Researcher: This site mixes exposed hydrophobic side chains with arginines and acidic residues, so a binder has to cover grease without stranding charges. The target is a Tat pathway signal sequence domain protein from Sutterella: MTSASFRGLAALAAALMLTGCATEPESPELFFWVKPGVRAALPDSPCGADMTENAILTAVRDGRTERLLTVRACRGGLMSLDVMTLTGMALMSVTYDGTMLVSTNYVPLPKELRAEQIVADILMGTLPAEAWTTLPSGYHLRIEEKSRTLVDGDGAEIERFTYADGPRGPRLASLRHEAFGYSIAFRYLEDPAVPDSTADKPGPDEEKAQ

The starting design is a 69-residue helical minibinder: MTLKEYFKKLRERYGDEVARQQFIEIYEAFRKVDIETGEKPLTDEEFEEIYKKHFPDLKTLEERKKEKQ

Modelled complex:
Amino acid sequence: MTSASFRGLAALAAALMLTGCATEPESPELFFWVKPGVRAALPDSPCGADMTENAILTAVRDGRTERLLTVRACRGGLMSLDVMTLTGMALMSVTYDGTMLVSTNYVPLPKELRAEQIVADILMGTLPAEAWTTLPSGYHLRIEEKSRTLVDGDGAEIERFTYADGPRGPRLASLRHEAFGYSIAFRYLEDPAVPDSTADKPGPDEEKAQ
Amino acid sequence: MTLKEYFKKLRERYGDEVARQQFIEIYEAFRKVDIETGEKPLTDEEFEEIYKKHFPDLKTLEERKKEKQ
Repeated sequence: MTSASFRGLAALAAALMLTGCATEPESPELFFWVKPGVRAALPDSPCGADMTENAILTAVRDGRTERLLTVRACRGGLMSLDVMTLTGMALMSVTYDGTMLVSTNYVPLPKELRAEQIVADILMGTLPAEAWTTLPSGYHLRIEEKSRTLVDGDGAEIERFTYADGPRGPRLASLRHEAFGYSIAFRYLEDPAVPDSTADKPGPDEEKAQ
Repeated sequence: MTLKEYFKKLRERYGDEVARQQFIEIYEAFRKVDIETGEKPLTDEEFEEIYKKHFPDLKTLEERKKEKQ
């Protein structure tokens, strides 16, 4: 019967494809570069409490300095990040909920400016170190009083984060990525906070009926 | 989103004064960064022009300054 032969052939082809895929290490579909040639997955929980955090970033690479306004928010476990010039032109928008990262580039951007890399730097510097279970074997965050250091399996520094006092505790003040050769400094803007009595009201992520 | 969209959302959620104060904070931070990096900061006139693009329906920054005097 031709139907049986066709089904048998299709099952064999599917098995071979599965076998072929199973012979290689699984790579994360959503990944960032820890350093050249080394991938890792992003953490699956990008947010703690709901928040809004705005900053002027001063990024330095190869002696060139860029100044960007970032607007970051967490609402209901969804992190959003908007990146724009100080004259107000949008460059990139990103959302990440721990499973799906969606990004829009409003202008052509260098390949090195992947949304996943920007999100990884922010999350590496802001999430509890314990959230970073996705690093390759032997890679870890070394915690110090006012800094974190991402180290590889030989103990070499990949990236260093420094912290300064903020209104809700220590905040990421700078990072230096040794493996990719750049640094970022953060100058935070005050939250667009409402008066104390309105703190009993919904945050920025809730619509008011009144 | 653009900065224009950002301020529109702030005005809708928190009102005009919160959005205006956020604009001022951005402006002052930008000037500090320019000074720290050896760039020429925007003048008050240049920043007023940018402000007017975002808040064409509100009093200018200069008008508000006169009211506080």

Modeller: All structures and binding effects here are computed predictions, not laboratory measurements. Each candidate mutates the working design, the best binder so far.

Researcher: Binder V18, in helix 2, rests on target P192; F47, in helix 3, has no steady contact. How would you categorise V18A/F47M?

Modeller: Affinity-enhancing, as predicted, so both are kept. Neither new residue holds the target, but binder Q22, Y27 and F30 gain packing on target P192, L86 and I56 respectively, suggesting an indirect benefit.

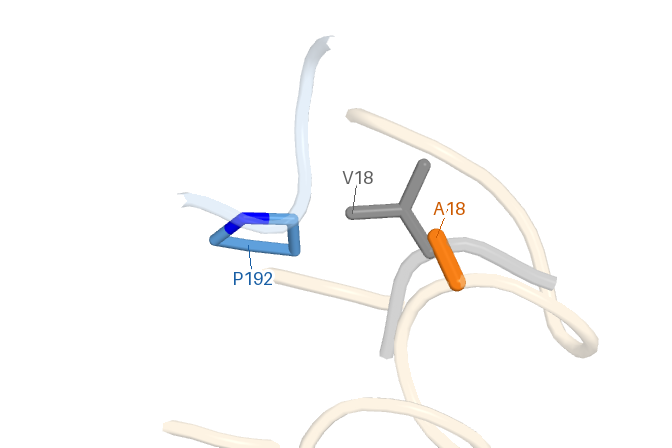
V18A beside target P192, with the old side chain gray, the new orange and the target blue. Throughout, dashed lines are the polar contacts of just the one model drawn; the description keeps to bonds found in a majority of the models.

Researcher: Binder A29 grazes target I56, R187 and L189, and binder E39 grazes target R67; the other two positions lack steady contacts. Where does E12M/A29L/E39S/I50F land?

Modeller: Below the working design in predicted binding, with no reliable placement. Leucine might crowd position 29, but its effect isn't isolated.

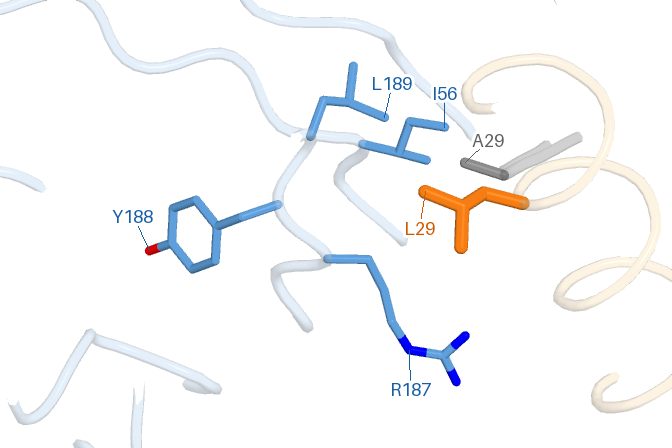
A29L near target I56, R187 and L189.

Researcher: In helix 1, L3 touches target L69, M84 and G88, while Y6 meets target V71 and hydrogen-bonds to N54. Is L3E/Y6R worse?

Modeller: Yes, predicted to be far worse, without a dependable pose. Charges probably suit this largely nonpolar patch poorly.

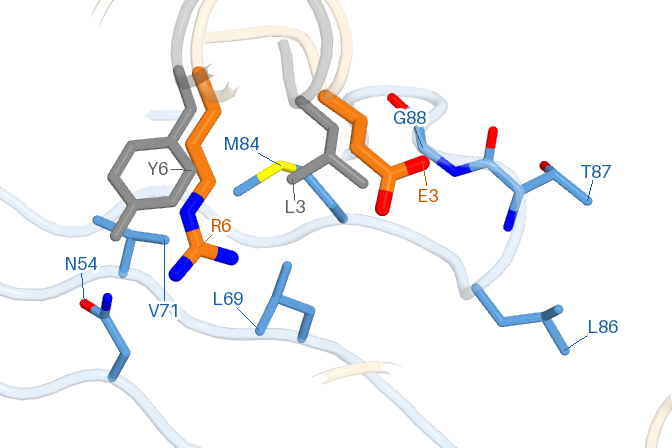
L3E/Y6R overlaid on the earlier pose, near target N54, V71 and M84.

Researcher: Binder V33, in helix 2, leans on target R67. Does V33G favour or disfavour complex formation?

Modeller: The model disfavours it. The binder shifts and glycine only brushes R67. The lost packing may outweigh new hydrogen bonds elsewhere.

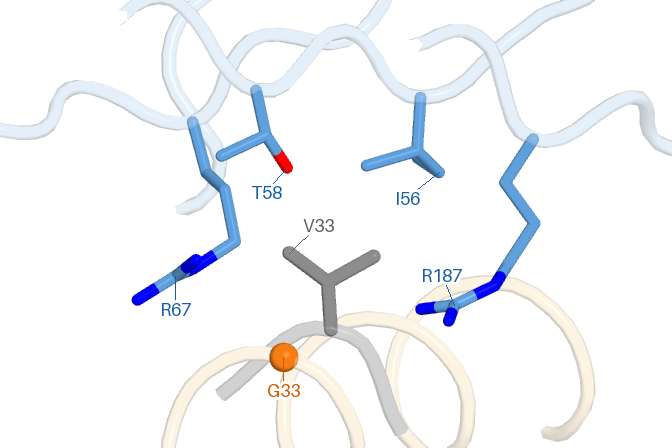
V33G near target R67 and R187.

Researcher: Along that helix, Q22 touches target P192. Would binding suffer with Q22R/V33G?

Modeller: No, it is predicted to improve, and both are kept. In a shifted pose, R22 lies against target L189 and P192 and hydrogen-bonds to the E190 backbone, while G33's backbone bonds to target R67. Since V33G alone hurts, arginine's long reach likely supplies the gain.

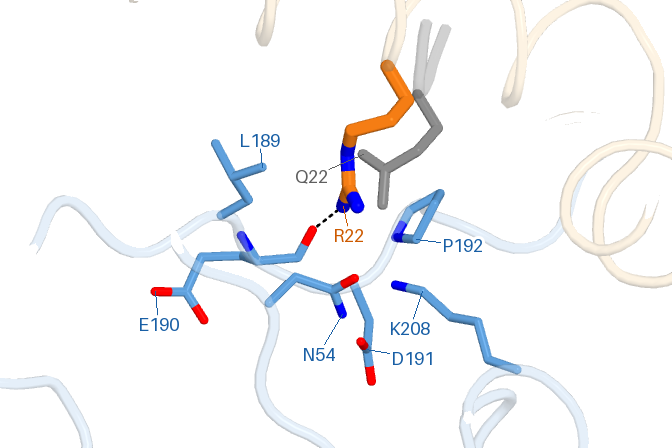
Q22R near target L189, E190 and P192.

Researcher: Given those arginine contacts, what's the verdict on R22N?

Modeller: Unfavourable: much weaker predicted binding, with no trustworthy pose. Asparagine is probably too short to combine that packing with the backbone bond.

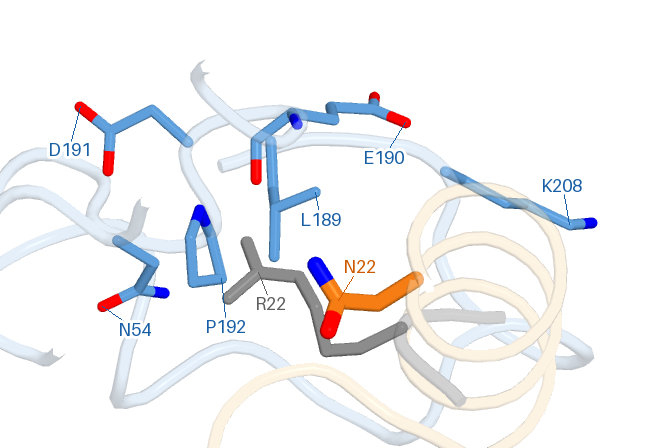
R22N near target L189, E190 and P192.

Researcher: Binder M1 touches target V71, D82 and M84, its backbone bonding to D82 and S93. Binder E25 meets target L189. How would you categorise M1V/E25L?

Modeller: Strongly affinity-reducing in the prediction, with placement uncertain. Branched valine may lack methionine's reach, though E25L could also be responsible.

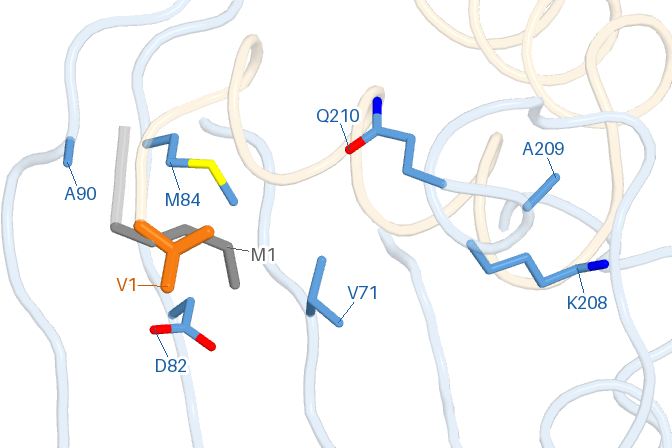
M1V near target V71, D82 and M84.

Researcher: Binder L10 skims target P192, Y27 touches target L86 and bonds to its backbone, T37 hydrogen-bonds to target R67, and R64 has no steady partner. Where does L10T/Y27M/T37S/R64Y land?

Modeller: Above the working design in the prediction, so all are kept. The pose shifts, M27 retains the packing and S37 the hydrogen bond, while T10 and Y64 make no lasting contact. These contacts don't explain the gain.

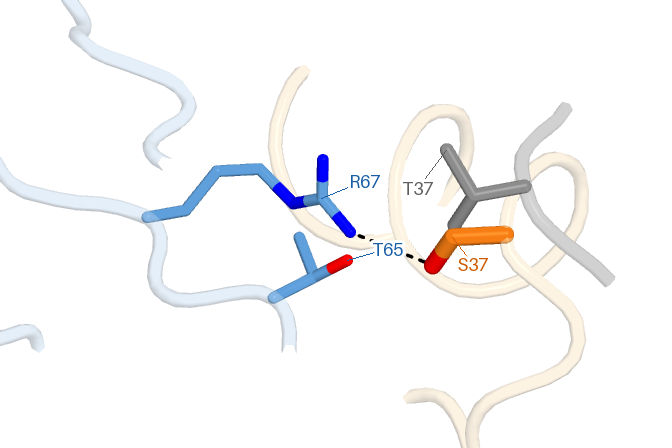
T37S near target T65 and R67.

Researcher: Binder L3 now touches target M84, L86 and G88; R22 holds the loop around target E190; A29 meets target R187; and D34 forms a salt bridge with target R67. Is L3K/R22N/A29P/D34R worse?

Modeller: Yes, modelled as far worse, with no settled pose. R22N already hurts alone; proline may also disrupt helix 2, and R34 may repel target R67.

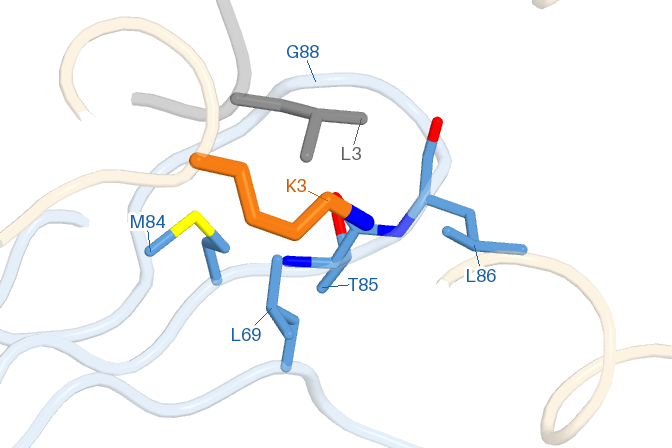
L3K overlaid on the earlier pose, near target M84, L86 and G88.

Researcher: Binder F30 nestles among target I56, R67, L68 and L86. Binder R22 grips its loop, while E12 and E17 lack steady contacts. Does E12R/E17V/R22A/F30E favour complex formation?

Modeller: It is strongly disfavoured in the model, which cannot place the binder reliably. Truncating the arginine and putting a carboxylate among hydrophobic residues are both plausible causes.

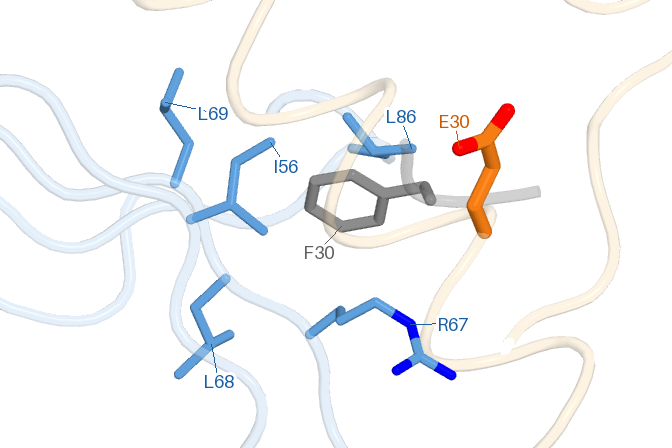
F30E overlaid on the earlier pose, near target I56, L68 and L86.

Researcher: Binder F23, in helix 2, makes no lasting target contact. Would binding suffer with F23L?

Modeller: No, it is expected to hold steady. Leucine also stays off the target, and new contacts elsewhere with target G203 and P204 bring no evident benefit. F23 stays.

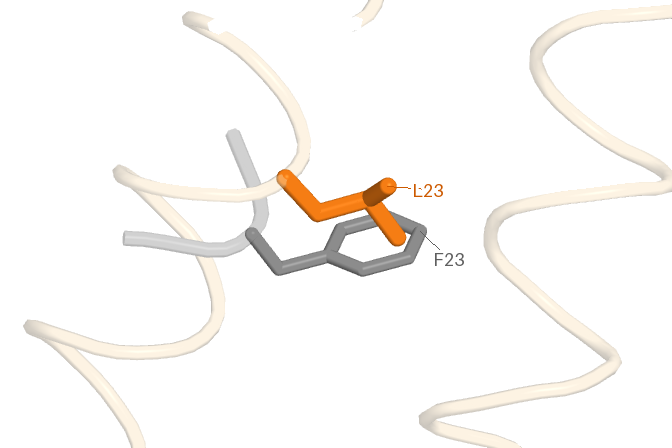
F23L, with no target residue close enough to draw.

Researcher: Binder M1 sits by target V71, R22 by target P192 and F30 by target I56; loop residue K59 has no steady partner. What's the verdict on M1H/R22M/F30I/K59Y?

Modeller: Unfavourable: much weaker computed binding and no credible pose. Methionine cannot reproduce arginine's hydrogen bond, and isoleucine lacks phenylalanine's flat face, but the blame can't be apportioned.

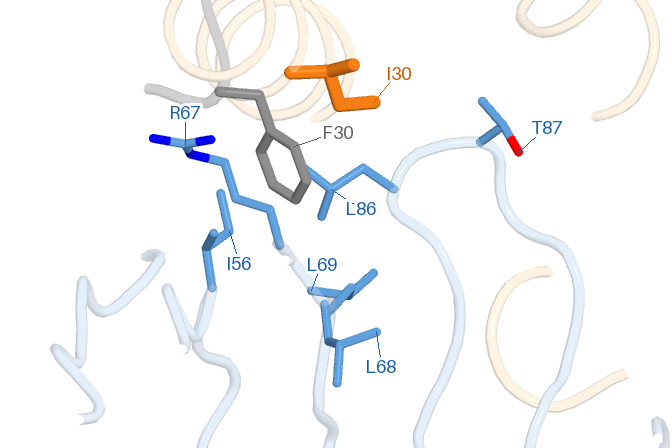
F30I near target I56, R67 and L86.

Researcher: Binder L3 and F30 both touch target L86 within their respective patches. How would you categorise L3A/F30M?

Modeller: Affinity-reducing, by prediction. The binder shifts, with A3 holding only target G88 and M30 only target L86. Both remain nonpolar, so size and shape seem to matter too.

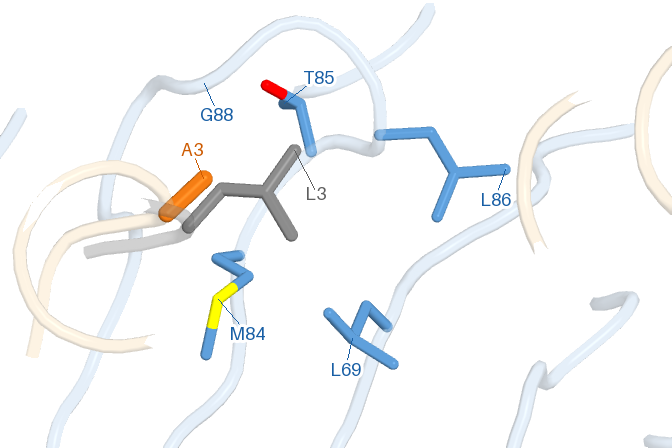
L3A near target M84, L86 and G88.

Researcher: Binder H54, in helix 3, has no stable target contact. Where does H54N land?

Modeller: Above the working design in predicted binding, so it is kept. The asparagine doesn't engage the target either, leaving the gain unexplained.

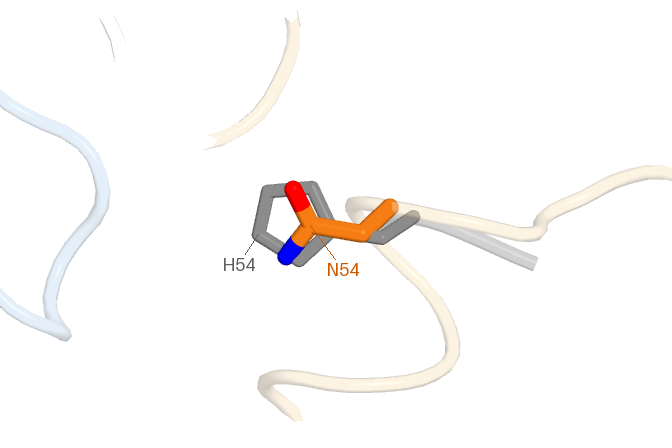
Binder H54N, with no target residue close enough to draw.

Researcher: Binder A18 now rests against target P192. Is A18R worse?

Modeller: No, the predictions are comparable, and A18 stays. Arginine keeps that contact, and binder E39 picks up target T65. Position 18 appears tolerant of size.

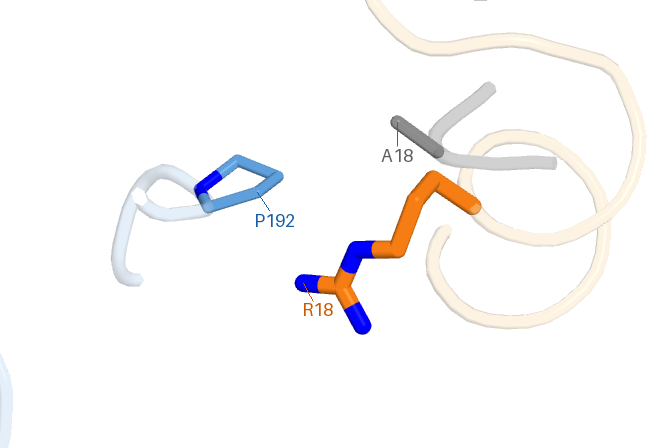
A18R beside target P192.

Researcher: In helix 1, Y14 lies against target P192; in helix 2, M27 meets target L86. Does Y14Q/M27F favour complex formation?

Modeller: It is predicted to be strongly disfavoured. Q14 trades proline packing for a hydrogen bond to target D191, F27 still touches target L86, and binder Y6 loses target M84. Losing the ring at 14 or adding bulk at 27 could be responsible.

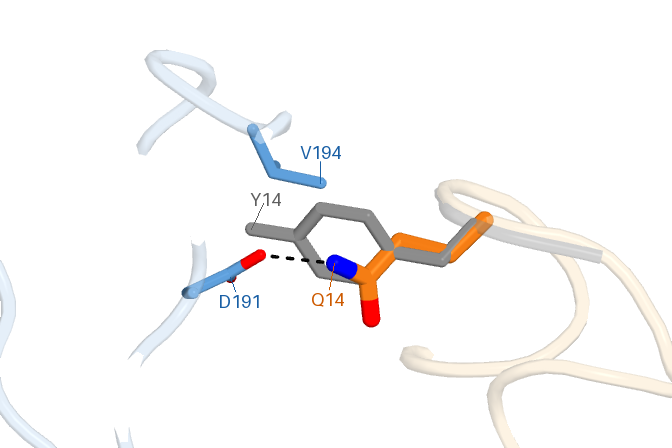
Y14Q near target D191 and V194, with the old binder overlaid on the new pose.

Researcher: With Y14 on target P192 and D34 paired with target R67, would binding suffer from Y14W/D34Y?

Modeller: Yes, predicted binding suffers. W14 covers target D191 and P192, and Y34 lies against target R67. Binder E39 takes over the salt bridge, perhaps imperfectly, and Y6 again loses target M84.

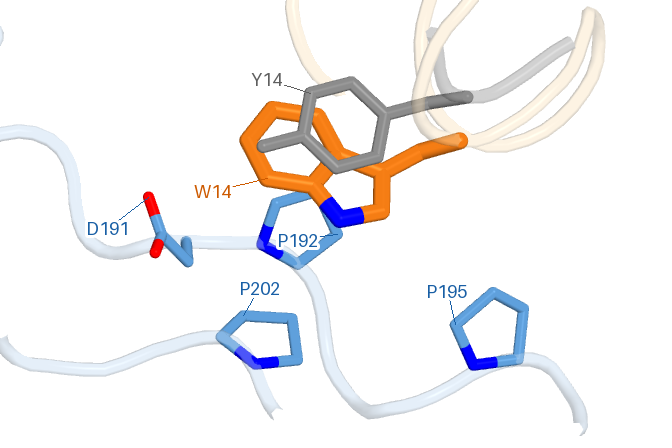
Y14W near target D191 and P192.

Researcher: Binder L3 and F30 occupy their hydrophobic patches, Y14 meets target P192, and D34 pairs with target R67. What's the verdict on L3E/Y14D/F30W/D34G?

Modeller: Unfavourable: far weaker predicted binding, with no convincing placement. Acids replace packing groups, a larger ring must fit, and the salt-bridging side chain disappears; any might contribute.

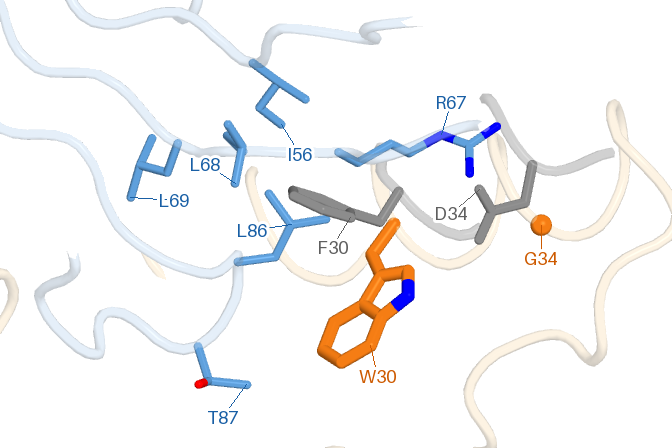
F30W and D34G near target I56, R67 and L86.

Researcher: Which design is best overall?

Modeller: The one carrying V18A/F47M, Q22R/V33G, L10T/Y27M/T37S/R64Y and H54N. It has a confidently modelled interface and is predicted to bind far better than the start: MTLKEYFKKTRERYGDEAARQRFIEIMEAFRKGDIESGEKPLTDEEMEEIYKKNFPDLKTLEEYKKEKQ

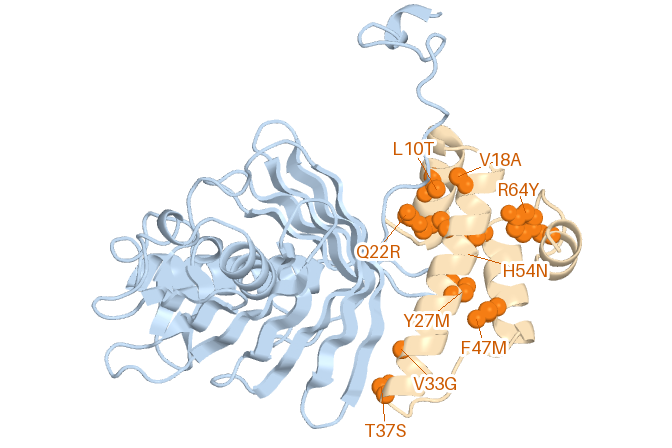
The final complex, with the target pale blue, the binder pale orange and side chains changed from the start as orange spheres.

Researcher: What does this target want from a binder?

Modeller: The predictions favour arginine at binder position 22, the best-isolated preference, spanning target L189 and P192 and bonding to the E190 backbone. They also favour substantial hydrophobic side chains: binder M1, L3 and Y6 around target V71 and M84, F30 between target I56 and L86, and Y14 on target P192. Around target R67, they favour acidic D34, with hydrogen bonds from binder S37 and the G33 backbone.

They argue against shortening R22 or introducing G33 without it. Less certainly, because those mutations come in groups, they argue against charging or trimming the hydrophobic anchors and removing the acid at position 34.